Q: The target is a DUF3181 family protein: MSYSAPIEAIESLAANIGEAVYMDVAKWHLYLNDAKLHTLVAQRLYPIVEDDRISTSEINRVLQDIPIPLGAGRQQVPLLALIPETCINSLIRVLEDFQESF

The starting nanobody, numbered sequentially rather than by an antibody scheme, is: QVQLVESGGGLVQAGGSLRLSCAASGAISILHAMTWFRQAPGKEREFVAAVRLSSGRETYLPSVKGRFTISRDNAKNTVYLQMSSLKPEDTAVYYCGGLELGYGGILYIYIYWGQGTQVTVSS

A: Every structure and binding effect discussed here is a computational prediction, not a measurement.

Q: The first candidate is L99→Y/I109→D, in the binder's CDR3. L99 grazes target L70 and V77, while I109 rests against target I68, L70 and L82 and shares a backbone hydrogen bond with G71. Does it retain less affinity than the starting design?

A: Yes, it is predicted to retain far less, and no reliable bound arrangement emerges. Placing a charge among hydrophobic side chains is a plausible cause, though the tyrosine could also contribute.

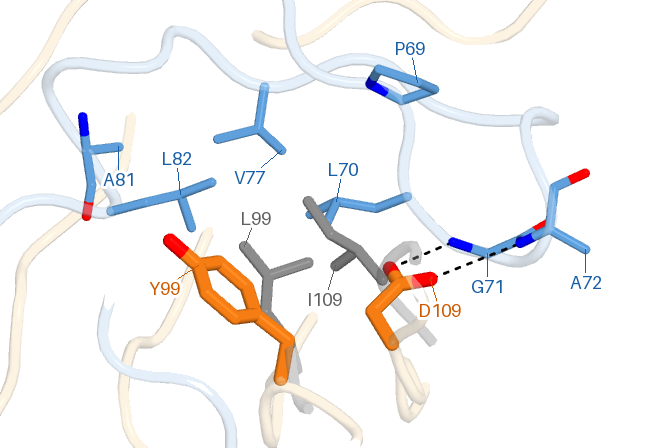
L99→Y/I109→D near target L70, G71, V77 and L82, with old side chains gray, new ones orange and target residues blue. Only one of the repeated predictions is pictured each time, with dashes for its possible hydrogen bonds; the discussion ignores those that don't recur across predictions.

Q: G102, also in CDR3, only brushes target V25. Is G102→A likely to reinforce the interaction?

A: Yes, it is predicted to, and this becomes the current lead. Alanine still only brushes V25, so the contacts don't explain the gain. Replacing a flexible glycine may steady the loop.

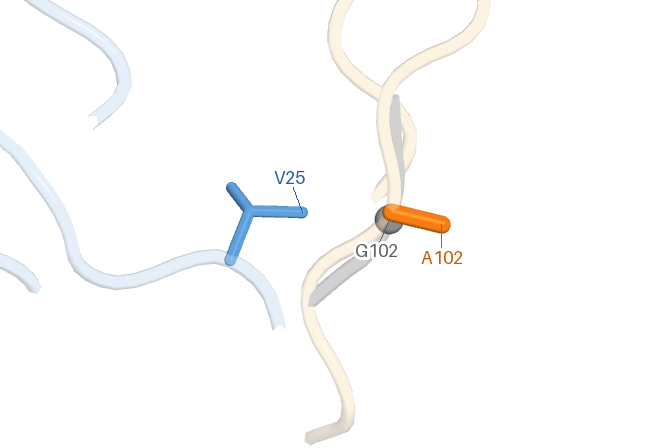
G102→A beside target V25.

Q: T59 in CDR2 lies against target P78, L80 and A81. Would the binder hold on more firmly with T59→M?

A: No, far less firmly, by prediction. Methionine keeps target L80 and A81 but trades P78 for Q64. Elsewhere, binder L101 gains target L82 and binder Y108 loses target G71. The site may suit a shorter side chain.

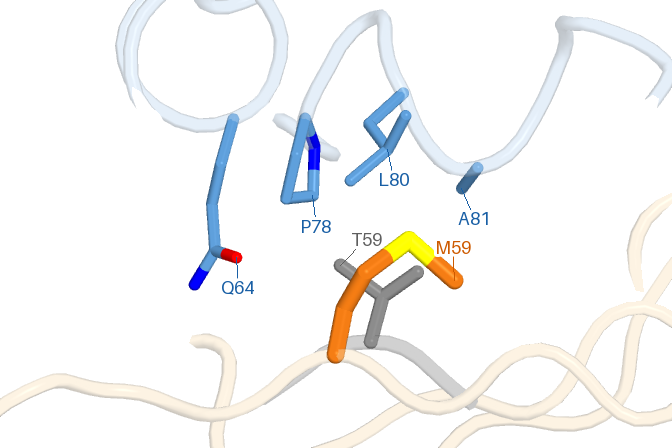
T59→M with target Q64, P78, L80 and A81.

Q: R52 in CDR2 forms a salt bridge with target D24 and touches P84. Does R52→I make a tighter or a looser binder?

A: Tighter in the predictions, so it joins A102 in the current lead. Isoleucine nestles against target L82 and I83, while binder F47 gains target A81 and binder R57 gains target P84. Compact hydrophobic packing seems worth more here than the salt bridge.

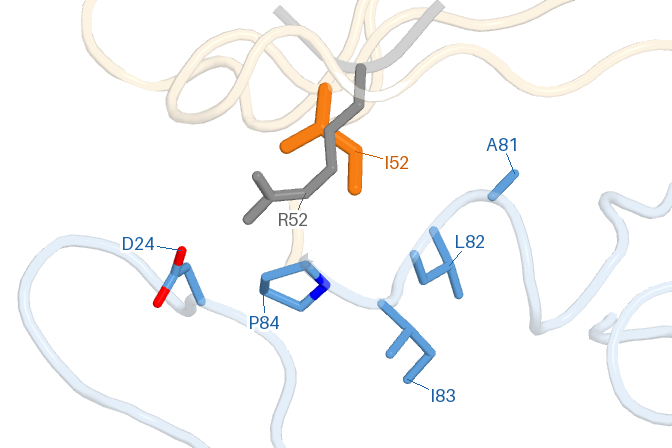
R52→I with target D24, L82, I83 and P84.

Q: Binder T59 now contacts target L80 and A81. Is there any binding penalty from T59→Y?

A: Yes, a large predicted penalty. The binder docks differently, with tyrosine against target W28, H29, Y31 and D34 and hydrogen-bonded to D34. As with methionine, the original site probably lacks room.

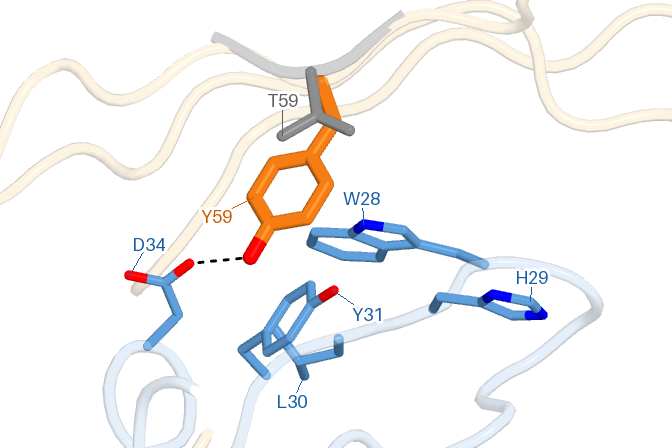
T59→Y in an overlay, with target W28, H29, Y31 and D34.

Q: Binder L99 leans on target L70. Does the L99→W candidate retain less affinity than the current lead?

A: Yes, its computed affinity is much lower. The binder shifts to another pose, where tryptophan meets target V25 and W28. A large ring may not fit beside L70, which would also be consistent with the earlier candidate containing Y99.

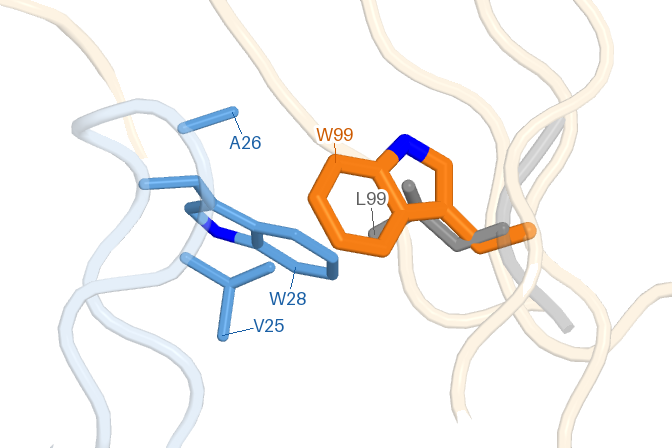
L99→W in an overlay, with target V25, A26 and W28.

Q: R57 in CDR2 touches target L80, P84 and E85, hydrogen-bonds to N60 and the I83 backbone, and forms a salt bridge with E85. Is R57→Y likely to strengthen the interaction?

A: No, it is expected to weaken it. Tyrosine keeps only the packing against E85. The salt bridge from binder E44 to target R74 also goes, as does binder Y108's contact with target G71. Tyrosine presumably cannot reproduce arginine's charge and spread of hydrogen bond donors.

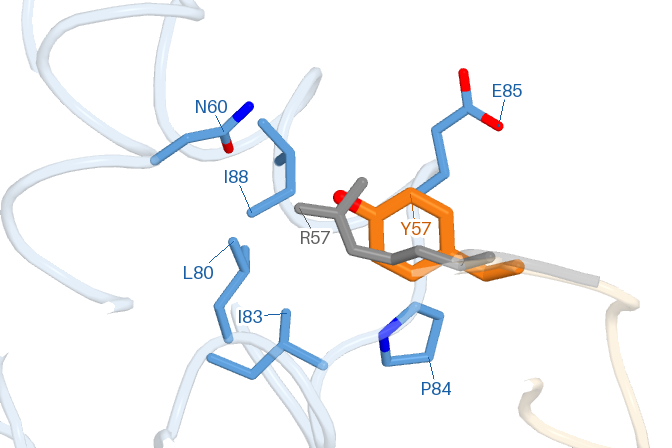
R57→Y with target N60, L80, I83, P84 and E85.

Q: L107 in CDR3 sits against target M23 and L30. Would L107→I give a firmer hold?

A: No, the modelled hold is less firm. Isoleucine reaches the same partners, but binder Y108 loses target G71. Branching closer to the backbone may nudge this stretch of the loop out of place.

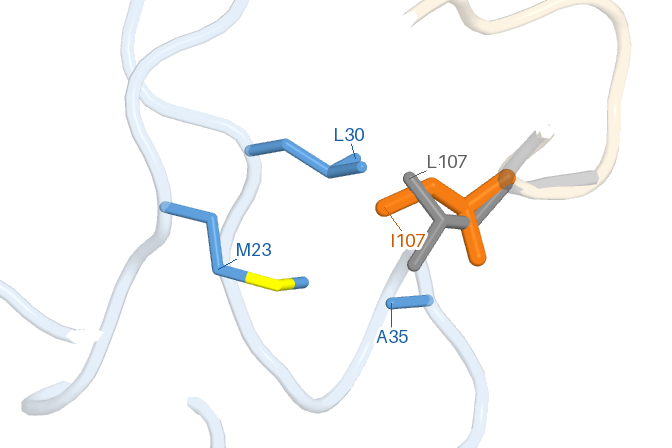
L107→I with target M23, L30 and A35.

Q: In CDR3, L101 touches target M23, and L107 touches M23 and L30. Is L101→S/L107→V tighter or looser than the current lead?

A: Much looser, as computed. In a changed pose, serine hydrogen-bonds to the target's A35 backbone and valine meets target L37 and I68. Shrinking both leucines probably strips the hydrophobic cover from M23, though their effects can't be separated.

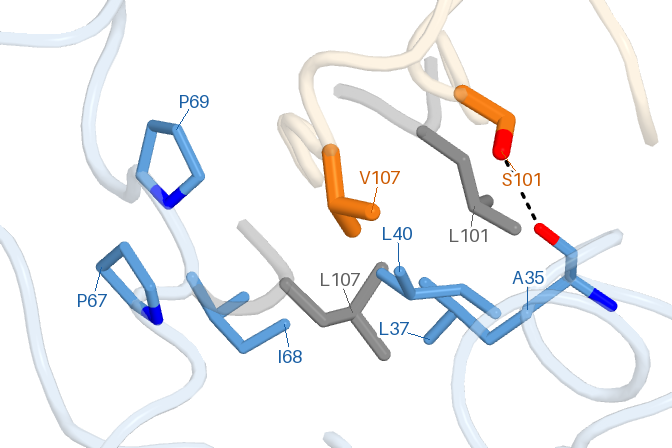
L101→S/L107→V in an overlay, with target A35, L37 and I68.

Q: Does L107→T alone, replacing that leucine against target M23 and L30, carry a binding penalty?

A: Yes, a heavy one is predicted, and the binder has no dependable placement. Threonine branches early like isoleucine and is also shorter and polar, which likely suits this hydrophobic patch even less.

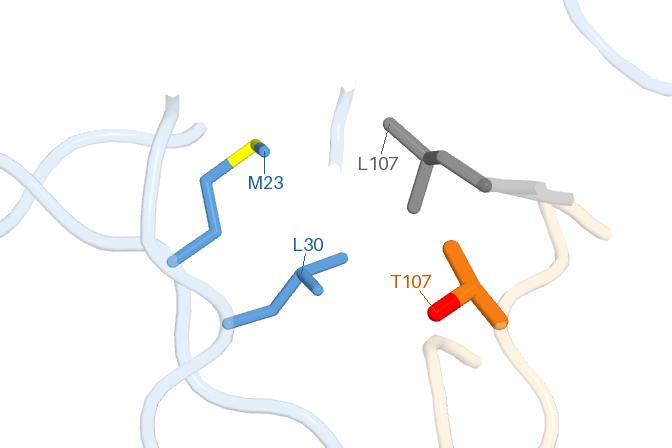
L107→T in an overlay, with target M23 and L30.

Q: H32 in CDR1 touches target L82 and hydrogen-bonds to the D24 backbone. Binder R57 has its polar links to target N60, I83 and E85. Does H32→F/R57→F retain less affinity?

A: Yes, far less in the predictions. F32 still touches target L82 and F57 lies on target L80 and E85, but neither ring can make the former polar links. Their loss is a likely cause, with each edit's share unknown.

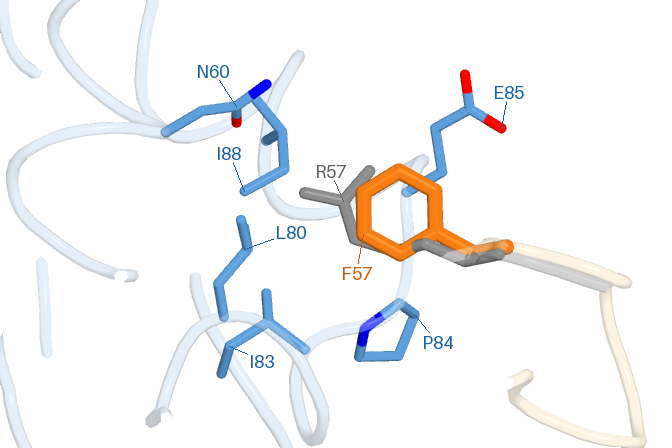
R57→F with target N60, L80, I83, P84 and E85.

Q: Binder I52 is tucked against target L82 and I83. Should I52→F reinforce the interaction?

A: No, it is predicted to undermine it severely, leaving no trustworthy pose. Being hydrophobic is apparently not enough at this position, and the rigid ring may be the wrong shape.

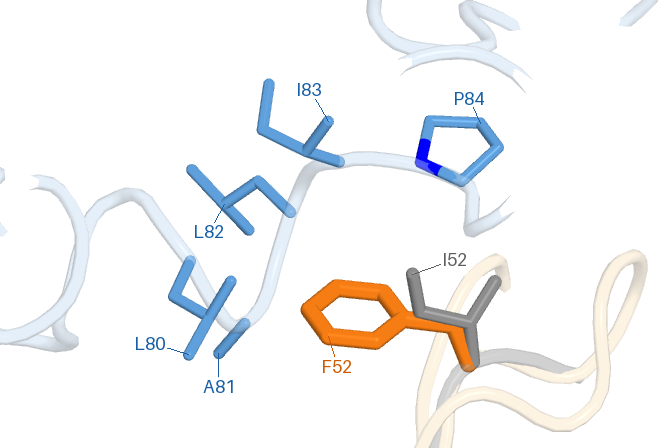
I52→F in an overlay, with target A81, L82, I83 and P84.

Q: S54 in CDR2 hydrogen-bonds to target D24. Would the binder grip more firmly with S54→T?

A: No, the expected grip is about the same, so the current lead keeps serine. Threonine only grazes D24, which suggests that the hydrogen bond contributes little.

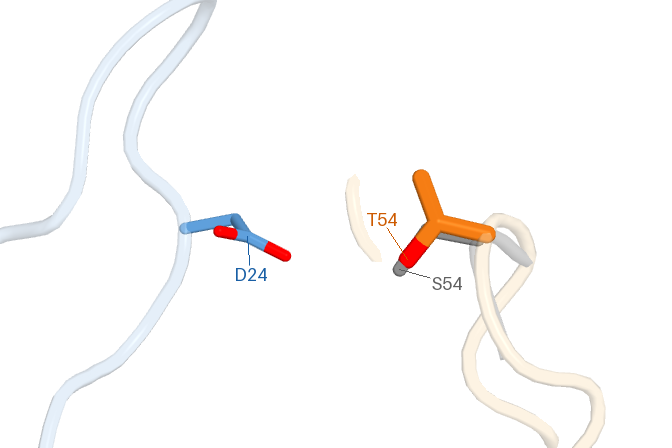
S54→T beside target D24.

Q: Neither S55 in CDR2 nor Y110 in CDR3 has a lasting target contact. Is S55→D/Y110→H a tighter or a looser binder?

A: Tighter, by prediction, and both edits enter the current lead. D55 rests on target P84 and hydrogen-bonds to the E85 backbone, while H110 makes no consistent contact. Binder H32 gains target M23 and moves its hydrogen bond from the backbone of D24 to that of L82, and binder R57 loses target P84. Aspartate accepting a backbone hydrogen bond could explain the gain, but neither edit is tested alone.

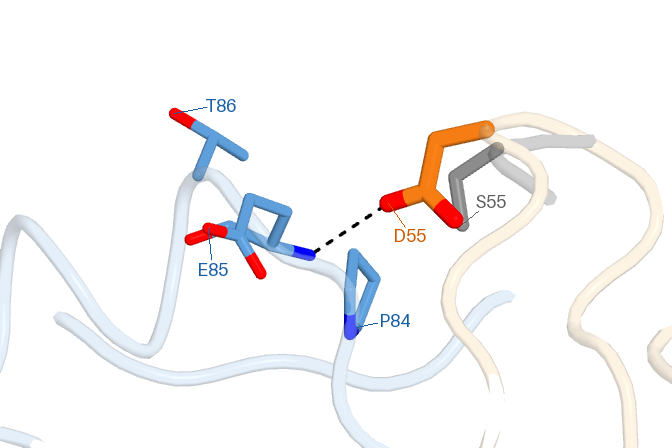
S55→D with target P84, E85 and T86.

Q: Binder I52 now touches target A81, L82, I83 and P84, and Y108 in CDR3 lies on target G71. Is there a penalty for I52→R/Y108→R?

A: Yes, a steep computed penalty, with no convincing docking. Restoring R52 undoes an earlier gain, but designs with that arginine do dock earlier on, so R108 or the changed surroundings probably matter too.

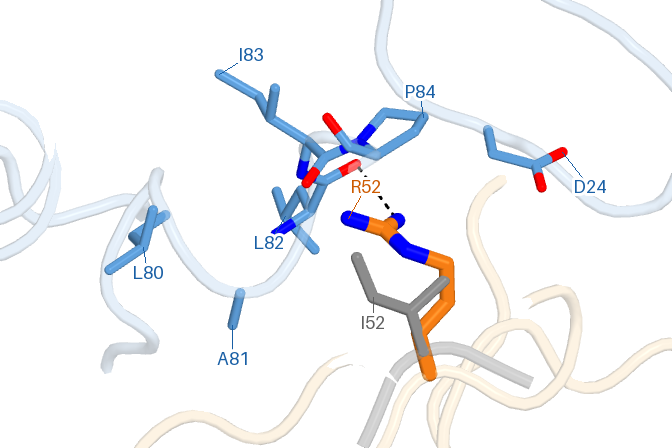
I52→R with target D24, A81, L82, I83 and P84.

Q: Binder I109 contacts target I68 and L70 and pairs its backbone with G71. Does I109→V retain less affinity?

A: No, predicted affinity is about the same, and the current lead keeps isoleucine. Valine preserves target L70 and the G71 hydrogen bond but gives up I68, and binder H32 loses target M23. The preserved contacts may be the more important ones.

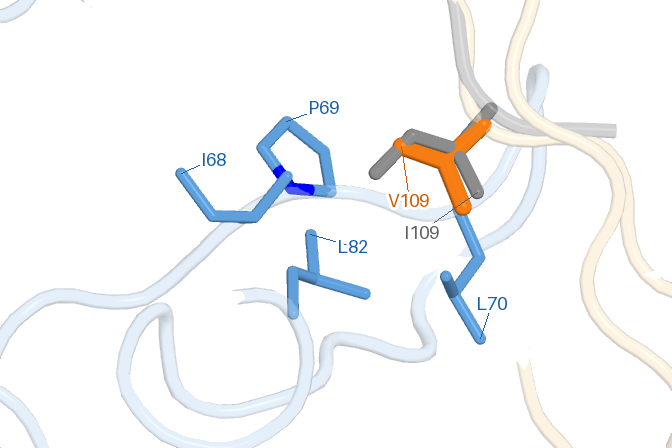
I109→V with target I68, P69, L70 and L82.

Q: Binder L101 rests against target M23 and V25. Is L101→F likely to reinforce the interaction?

A: No, the modelled interaction is much weaker. Phenylalanine keeps both partners and adds target L82, and binder S54 gains a hydrogen bond to target D24. However, binder H32 loses target M23 and L82, and binder I109 loses target I68. The ring seems to gain its contact by displacing its neighbors.

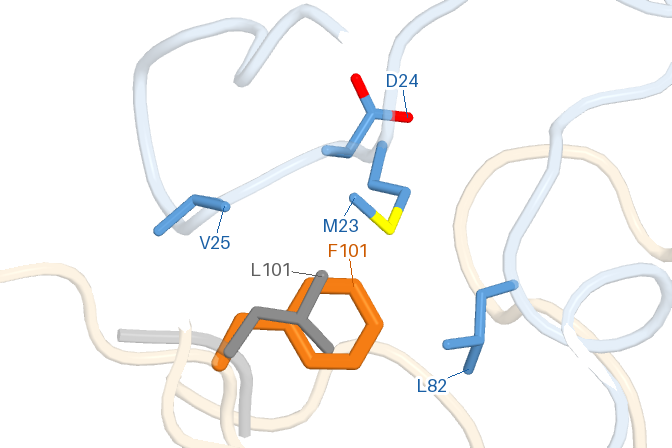
L101→F with target M23, D24, V25 and L82.

Q: Binder R57 now hydrogen-bonds to the backbone of target L80 and I83 and lies along L80 and E85. Would R57→V hold the target more firmly?

A: No, far less firmly in the predictions, with no reliable pose. Valine lacks arginine's reach and hydrogen bond donors, so it probably leaves that stretch of target backbone without a partner.

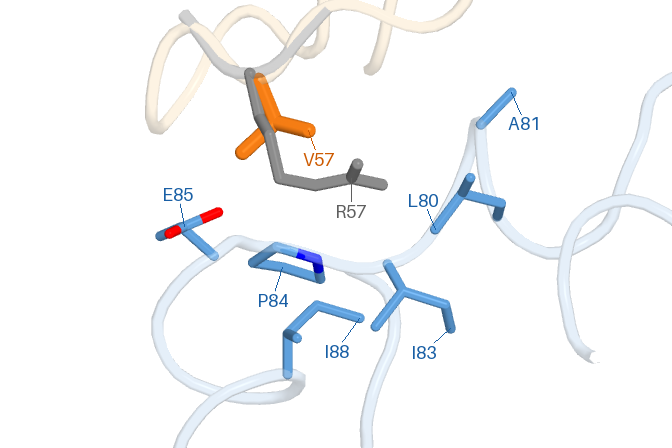
R57→V in an overlay, with target L80, I83, P84 and E85.

Q: Which design is best overall?

A: The one carrying R52→I/S55→D/G102→A/Y110→H. It is predicted to bind far better than the starting nanobody, and its interface is modelled with confidence.

Its sequence is: QVQLVESGGGLVQAGGSLRLSCAASGAISILHAMTWFRQAPGKEREFVAAVILSDGRETYLPSVKGRFTISRDNAKNTVYLQMSSLKPEDTAVYYCGGLELAYGGILYIHIYWGQGTQVTVSS

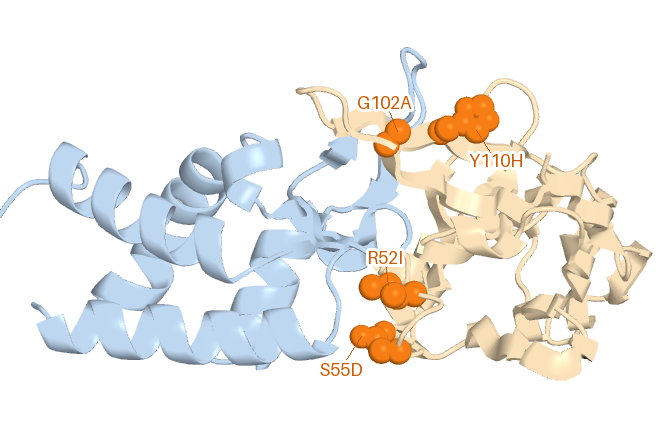
The whole final complex, with the target pale blue, the binder pale orange and side chains that differ from the start as orange spheres.

Q: What does this target want from a binder?

A: The predictions favor closely fitted hydrophobic side chains together with hydrogen bonds to the target's backbone. Along target L80 to E85, CDR2 does best with isoleucine at 52 for packing, arginine at 57 to donate hydrogen bonds and a small threonine at 59. Aspartate at 55 adds a backbone link, though its benefit is seen only together with binder H110. H32 in CDR1 bonds to the same stretch.

In CDR3, they favor leucines at 101 and 107 over target M23, V25 and L30, alanine rather than glycine at 102, and leucine at 99 with isoleucine or valine at 109 against target L70. Binder Y103 covers target W28, L30 and D34, and framework residues F37, R45, F47 and W113 line the target's Q75 to P78 stretch, but no candidate tests them.

The predictions argue against aromatic rings at binder positions 52, 59, 99 and 101, a long side chain at 59, early branching at 107 and replacing R57. Aspartate at 109 and arginine at 108 are suspect, though each appears only in a paired edit. Across these sites, shape seems to count for more than added bulk.